# Nanobody designs against the methyltransferase CbiT

An arginine in a surface loop, offering both its charged side chain and its backbone, is the most distinctive residue of this site. The target is the CbiT subunit of precorrin-6Y C5,15-methyltransferase (decarboxylating) from Bacillota. All structures and effects on binding here are a prediction model's guesses, presumably sensible but never measured.

Target sequence: MAMKLGLSDEAFIRGKAPMTKQEIRILTLVKAHIEADAIIYDIGAGTGSLSIEAARLAPAGHVYAIERKKEAVALIEANGAHFGLRNLSIIEAEAPEGIEALPAADVILIGGSGGHLEAILDCAARKLRRGGRLVLNCITVQTLAAALSYLHAHVDLYRYETIQVQVSRLRRVGPYDMAEAQNPIYIITCTKEA

Starting nanobody: QVQLQESGGGLVQAGGSLRLSCTTSGFTNPVGFHSWFRQAPGEEREFVGAILNKVDYTDYADSVKGRFTISRDNAKNTFYLQMNSLKTEDTAVYYCARSRTLYVDAGEAVWGQGTQVTVSS

Predicted complex (target, then binder):
């Protein structure tokens, strides 16, 4: 059965933890170039929506979701069970803790860094195979700036591109359709050169 | 129709304890939240607490933390609200709910009929 990318946000069990929403999730996973046997890290997995859809795209591979908050870990576990996944492992840790012992990755997704972005990027550089993909979703200007500074300081490590994505949904309010804007997201897509 | 059934409500003195039960009738026990809400007369329904079935996760409103505990007996398809150190402001109709989302959108939840809890001074 061919797995379709882009599950609705309502398909997930959702609590307090952040969740990557449908449009950004689609873009992130398409840019990740996930093969059926990929080893994937999802760093700062939140509710686990990226981990779930990545695991569905890599049925012969494996996803390691890294998340430090117990509430988020519980939501990832619940969603993994809800979708019947057997190729998803949850690492309850503050990244980069817990990543060094994992198998080498074909894809690394970074959704949250907890103030440890440089250390996480150093670890990702060691764990990601040559030709592998690193995809960062940056919500804050500070995270974007730190990520770009890292890439500029390591010019031969990655070939990369950055886009800004703004999504608005129209909601009916009486006789009007009003825009509800989501936070802009910067997606940095990197291919490991070395 | 298949519904959630609350029981255990009643009259209790301030400082006392009471245990509410919510039994699910029917089919599967899908992964999701089992929640308690309450509604005092003339007020909006407010979240009390929730437990995810099949994983170790609970969440409570600040007003009840440390006093109320949610637990579950999956063999009986029942979850419970243990209410200790009750206050008069805990007086309300208590509802159990099942949903995919914490702090349910009313349209996607299955609700029980409610059970009255009255705390007298």
């Amino acid at each position: 059965m061919a797995m379709k990318l882009g599950l609705s946000d309502e398909a997930f069990i959702r609590g307090k933890a952040p969740m990557t929403k449908q449009e950004i999730r689609i873009l992130t996973l398409v840019k990740a170039h996930i093969e059926a046997d990929a080893i994937i890290y999802d760093i700062g997995a939140g509710t686990g929506s990226l981990s779930i859809e990545a695991a569905r795209l890599a049925p012969a591979g494996h996803v390691y979701a890294i998340e430090r908050k117990k509430e988020a870990v519980a939501l990832i576990e619940a969603n993994g069970a809800h979708f019947g996944l057997r190729n998803l492992s949850i690492i309850e840790a503050e990244a980069p803790e817990g990543i060094e012992a994992l198998p080498a990755a074909d894809v690394i997704l970074i959704g949250g860094s907890g103030g440890h972005l440089e250390a996480i990027l150093d670890c990702a550089a060691r764990k990601l195979r040559r030709g592998g993909r690193l995809v960062l979703n940056c919500i804050t200007v500070q995270t974007l700036a730190a990520a770009l500074s890292y890439l500029h300081a390591h010019v031969d490590l990655y070939r990369y591109e950055t886009i800004q994505v703004q999504v608005s949904r129209l909601r009916r309010v009486g006789p009007y359709d009003m825009a509800e804007a989501q936070n802009p997201i910067y997606i940095i897509t990197c291919t490991k050169e070395a | 129709q298949v519904q959630l059934q609350e029981s255990g409500g009643g009259l209790v003195q301030a400082g006392g304890s009471l245990r509410l039960s919510c039994t699910t009738s029917g089919f599967t026990n899908p992964v999701g939240f089992h929640s308690w809400f309450r509604q005092a007369p003339g007020e909006e329904r407010e979240f009390v607490g929730a437990i995810l079935n099949k994983v170790d996760y609970t969440d409570y409103a600040d007003s009840v933390k440390g006093r109320f505990t949610i637990s579950r007996d999956n063999a009986k398809n029942t979850f419970y609200l243990q209410m200790n150190s009750l206050k008069t402001e805990d007086t309300a109709v208590y509802y159990c709910a099942r949903s995919r989302t914490l702090y349910v959108d009313a349209g996607e939840a299955v609700w029980g009929q409610g059970t009255q809890v009255t705390v007298s001074s």

Numbering runs sequentially along each chain, not by an antibody scheme. That arginine, target R14, lay against the nanobody's CDR3 loop. CDR2 faced the target helix around A74 and A78, and CDR1 touched both loop and helix. Each design made swaps in the reference, the best nanobody so far, and replaced it only by ranking better.

## Design 1: G32P+R100H

In CDR1, G32 only grazed target I13. In CDR3, R100 rested on target F12 and I13 and hydrogen-bonded to the backbones of E10 and R14. The design ranked far worse. It had no reliable pose, possibly because proline restricted a backbone that glycine had left flexible.

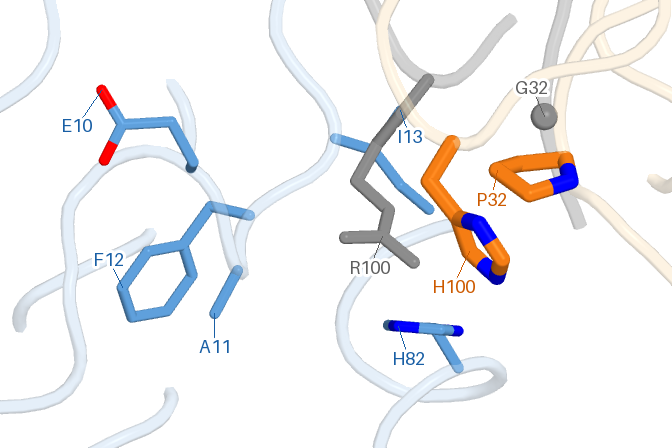
R100H+G32P near target E10, F12 and I13, with old side chains gray, new ones orange and target residues blue. The close-ups each come from a single predicted structure, whose polar contacts are dashed; the text follows the consensus of the predictions, so the two can differ.

## Design 2: V31W+D59G+T101E

V31 had touched target I13, A78 and H82, while D59 formed a salt bridge with target K16 and T101 hydrogen-bonded to R14. This was a far poorer predicted binder, with no dependable placement. Crowding by tryptophan or loss of the bridge could have been responsible.

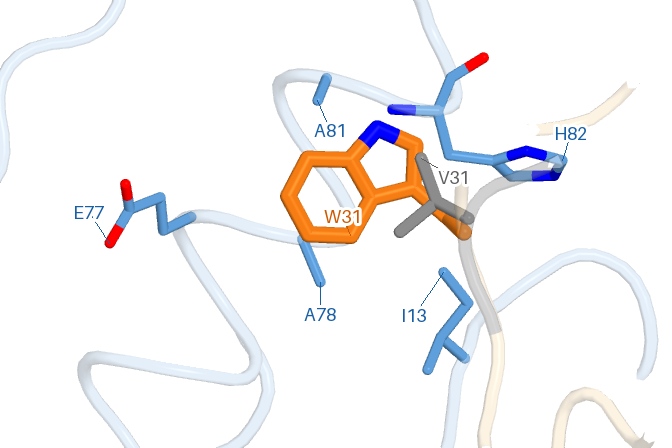
V31W laid onto the earlier pose, near target I13, A78 and H82.

## Design 3: G32K+Y57W+T101D

Y57 in CDR2 had lain against target E71 and A74, hydrogen-bonding to the glutamate. G32 and T101 bordered target I13 and R14, respectively. Together the swaps ranked far worse. The pose was too uncertain to read, though the larger residues at 32 and 57 may have fitted badly.

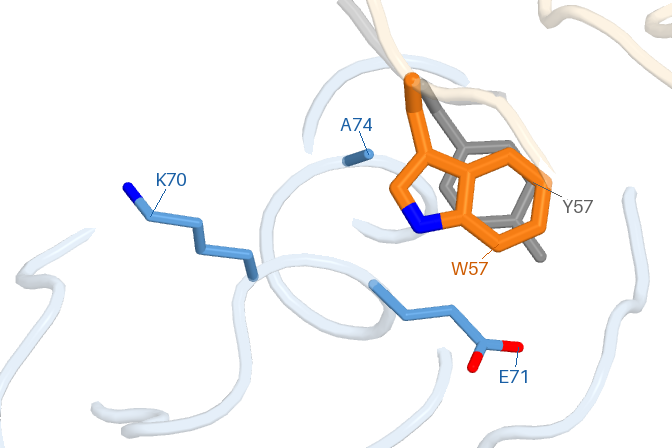
Y57W laid onto the earlier pose, beside target K70, E71 and A74.

## Design 4: L52F+Y57L+Y103N

L52 had contacted target A78, Y57 target E71 and A74, and Y103 target K16. A far poorer predicted binder resulted. No convincing complex emerged, perhaps because two aromatic contacts were removed while a ring was added close to the helix.

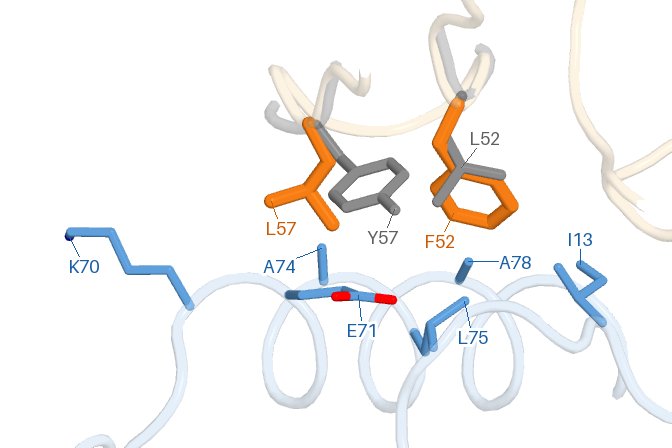
L52F+Y57L laid onto the earlier pose, near target E71, A74, L75 and A78.

## Design 5: D56F+Y57M

Both swaps fell in CDR2, where D56 skimmed target A74 and Y57 covered E71 and A74. The pair ranked far worse and could not be placed reliably. Flexible methionine may have been a poor substitute for a flat ring, although the new phenylalanine could also have interfered.

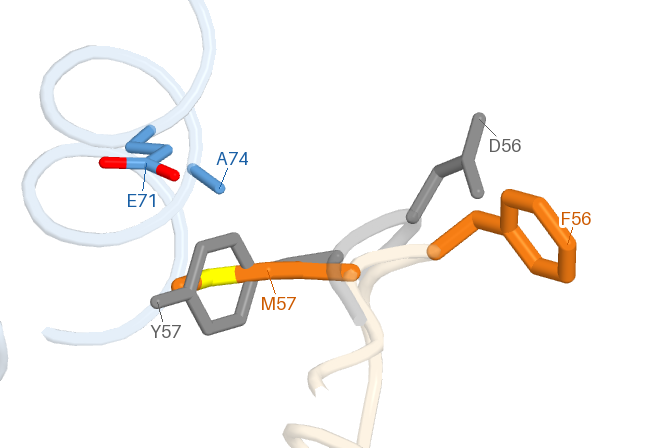
Y57M+D56F beside target E71 and A74.

## Design 6: L52I+Y57F+Y103W

These conservative swaps altered the side chains meeting target A78 (L52), E71 and A74 (Y57), and K16 (Y103). The design was a far poorer predicted binder, with no trustworthy contacts to explain why. Every design replacing Y57 had lost ground, hinting that tyrosine suited the helix, but none changed it alone.

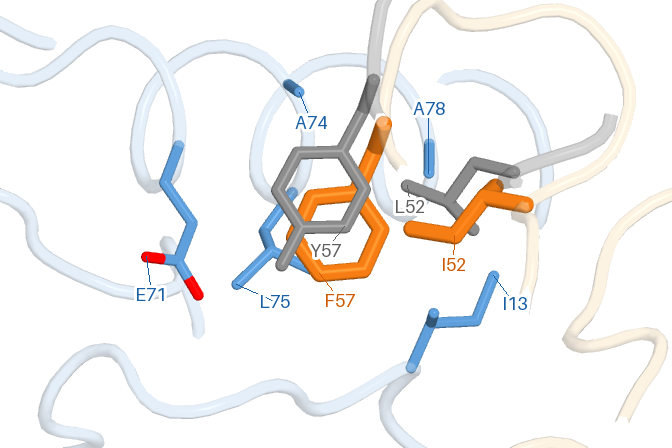
L52I+Y57F near target E71, A74, L75 and A78.

## Design 7: D56G+R100L+T101D

D56 had scarcely reached target A74, R100 had engaged target E10, F12, I13 and R14, and T101 had hydrogen-bonded to R14. This design ranked far better and became the reference.

L100 kept the I13 contact and the backbone hydrogen bond with R14, giving up E10 and F12. D101 lay against R14 without threonine's hydrogen bond, and G56 made no lasting contact. On the target helix, L75 gained contacts with binder F33 and L52, and A74 with binder V55, while A78 lost binder V31.

Leucine plausibly suited the nonpolar I13, a more negative CDR3 may have complemented the basic loop, and glycine may have let CDR2 settle. No swap was isolated, and T101D had also appeared in the unsuccessful design 3.

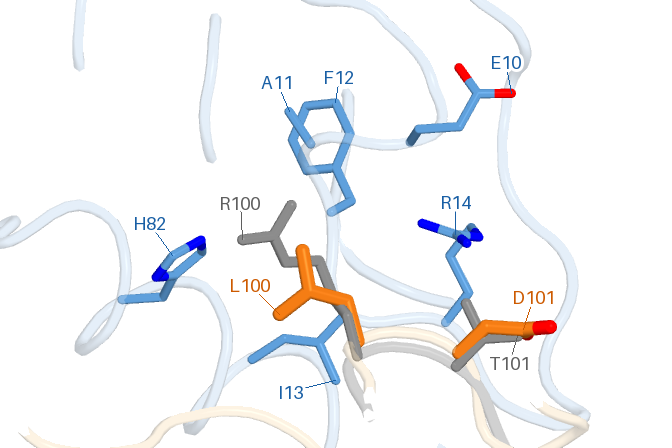
R100L+T101D beside target E10, F12, I13 and R14.

## Design 8: V55A+L102F

V55 had spanned target A74, E77 and A78. L102 had touched target G15 and K16 and shared a backbone hydrogen bond with R14. The result ranked worse than the new reference.

F102 preserved leucine's contacts and D101 gained a salt bridge with R14, but A55 reached only A74. Reduced coverage of the helix was the likelier cost.

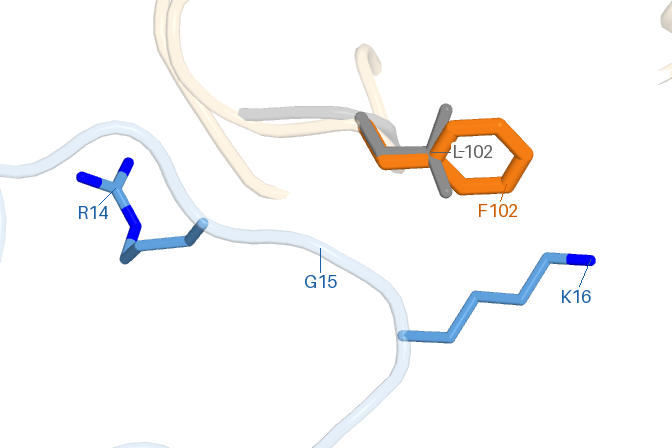
L102F beside target R14, G15 and K16.

## Design 9: G32I+L102E+Y103D

G32 had brushed target I13, L102 had lain along R14 to K16, and Y103 had leaned on K16. The swaps gave a poorer predicted binder.

E102 retained only the backbone bond with R14, and neither I32 nor D103 held a contact. Binder L52 traded target A74 and L75 for I13, and binder V31 traded H82 for A78. Although D101 gained a salt bridge with R14, neither new acid paired with K16, suggesting that this side of the lysine favored nonpolar packing.

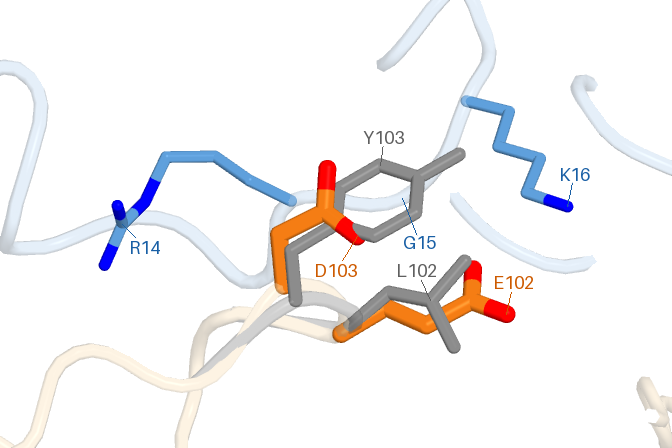
L102E+Y103D beside target R14, G15 and K16.

## Design 10: L52D+L102I

L52 had sat on target A74, L75 and A78, and L102 along target R14 to K16. This combination ranked far worse, leaving no credible pose. Burying a charge against the nonpolar helix patch was probably costly, though isoleucine's branching may also have disturbed CDR3.

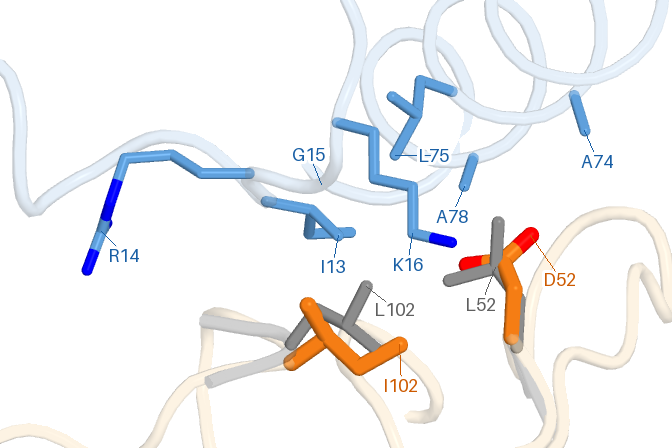
L52D+L102I laid onto the earlier pose, near target R14, K16, L75 and A78.

## Design 11: G32M+D59E+L100D

G32 had been at the edge of target I13, D59 had paired with K16, and L100 had covered I13 while bonding to the R14 backbone. The outcome was a far poorer predicted binder whose placement was uncertain. An acid beside the hydrophobic I13 was one plausible cause, which could not be separated from the other swaps.

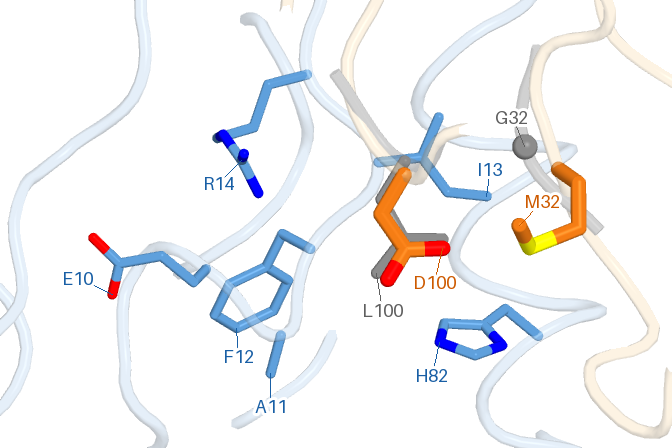
L100D+G32M laid onto the earlier pose, near target E10, I13 and R14.

## Design 12: G32F+V55T

G32 had hardly met target I13, whereas V55 lay across A74, E77 and A78. The design ranked far worse.

F32 found no stable contact, T55 lost A78, and binder L102 lost target K16. These modest changes did not fully explain so large a drop. Threonine's hydroxyl may have suited the helix poorly, or phenylalanine may have distorted CDR1.

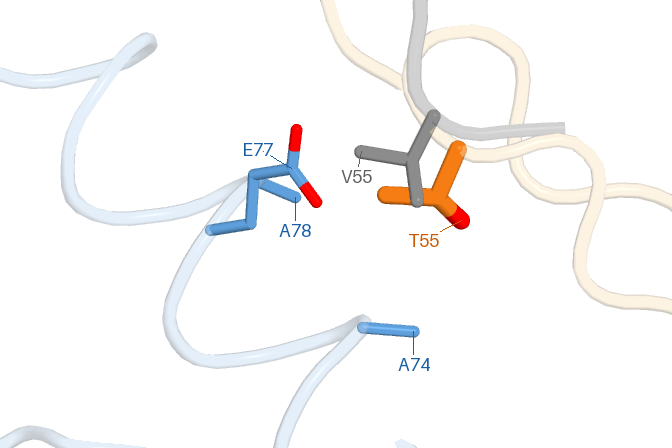
V55T beside target A74, E77 and A78.

## Design 13: P30D+F33W

In CDR1, P30 had no persistent target contact, and F33 touched target I13 and L75. The pair made a better predicted binder and was carried forward.

W33 kept L75, gave up I13 and hydrogen-bonded to the R14 backbone, presumably through the indole NH that phenylalanine lacks. Binder Y57 also reached target K70, and D101 formed a salt bridge with R14. Tryptophan seemed the likelier contributor, since D30 made no regular contact, but an indirect effect of replacing proline remained possible.

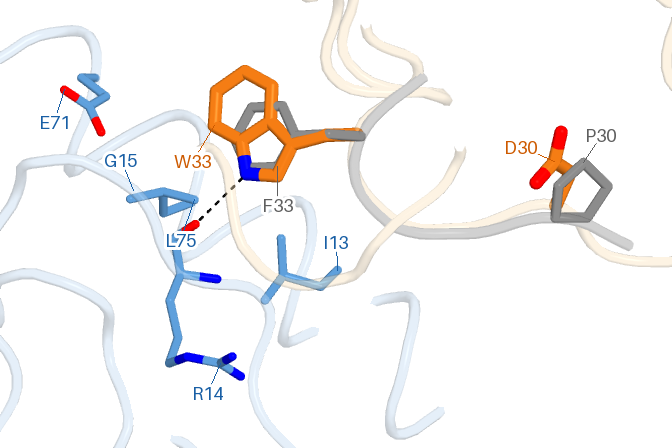
F33W+P30D with target I13, R14, G15 and L75.

## Design 14: V31H+D59L+D101Y

V31 had touched target H82, while D59 and D101 formed salt bridges with target K16 and R14, respectively. Against the updated reference, this ranked far worse. No reliable pose remained, plausibly because both acidic partners of the basic loop were gone.

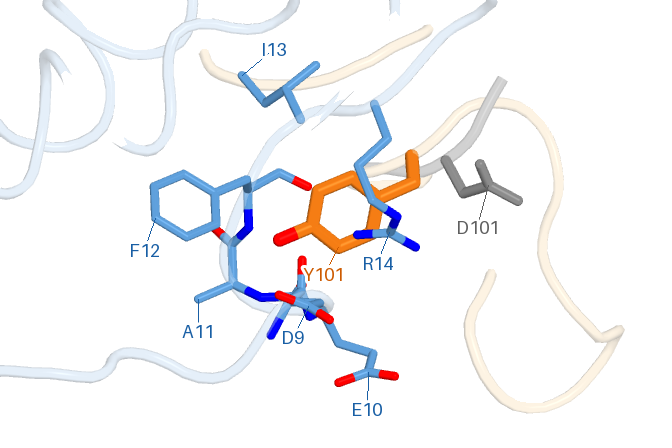
D101Y laid onto the earlier pose, near target E10, F12, I13 and R14.

## Design 15: V31H+V55F+L102D

V31 had met target H82, V55 the helix at A74, E77 and A78, and L102 the loop from R14 to K16. The design proved a far poorer predicted binder.

H31 added target A81, but F55 lost A74 and D102 kept only the backbone bond with R14. As in design 9, an acid at 102 failed to cover G15 and K16, which probably contributed.

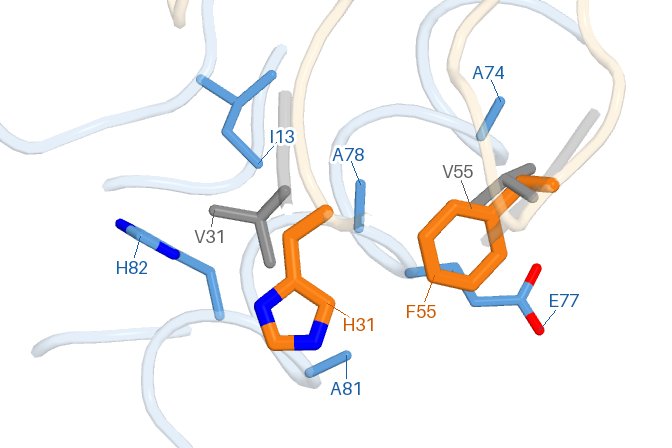
V55F+V31H near target A74, E77, A78, A81 and H82.

## The best design

Design 13 finished as the reference. Carrying P30D+F33W+D56G+R100L+T101D, it ranked far better than the starting nanobody and had a confidently predicted interface.

Final sequence: QVQLQESGGGLVQAGGSLRLSCTTSGFTNDVGWHSWFRQAPGEEREFVGAILNKVGYTDYADSVKGRFTISRDNAKNTFYLQMNSLKTEDTAVYYCARSLDLYVDAGEAVWGQGTQVTVSS

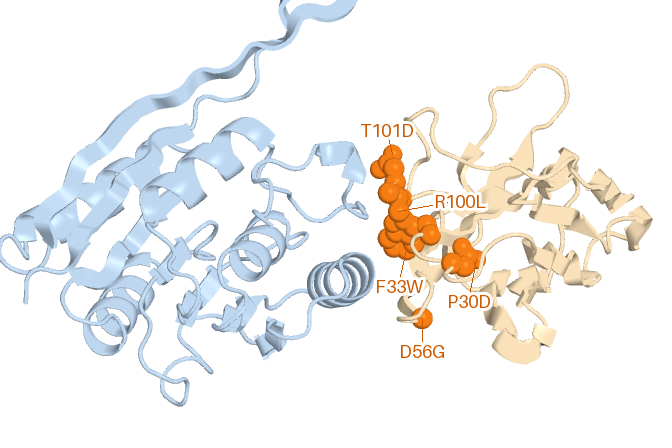
The final complex, with the target pale blue, the binder pale orange and side chains that differ from the start as orange spheres.

## What this target wants

Along the target loop, the predictions favor hydrogen bonds to the R14 backbone from the main chain of binder positions 100 and 102 and from tryptophan at 33. They favor leucine at 100 over target I13, and large, uncharged side chains at 102 and 103 against target K16. Aspartates at binder 59 and 101 supply partners for K16 and R14, although the R14 salt bridge also appeared in poorer designs.

On the target helix, the predictions favor leucine and valine at binder 52 and 55 over the patch formed by A74, L75 and A78. Binder Y57 flanks this patch near target E71, and binder V31 near target H82.

The predictions argue against acids at binder 52, 100, 102 and 103, and against replacing G32, V55, Y57 or D59. Because every design combined swaps, each of these preferences remains an inference.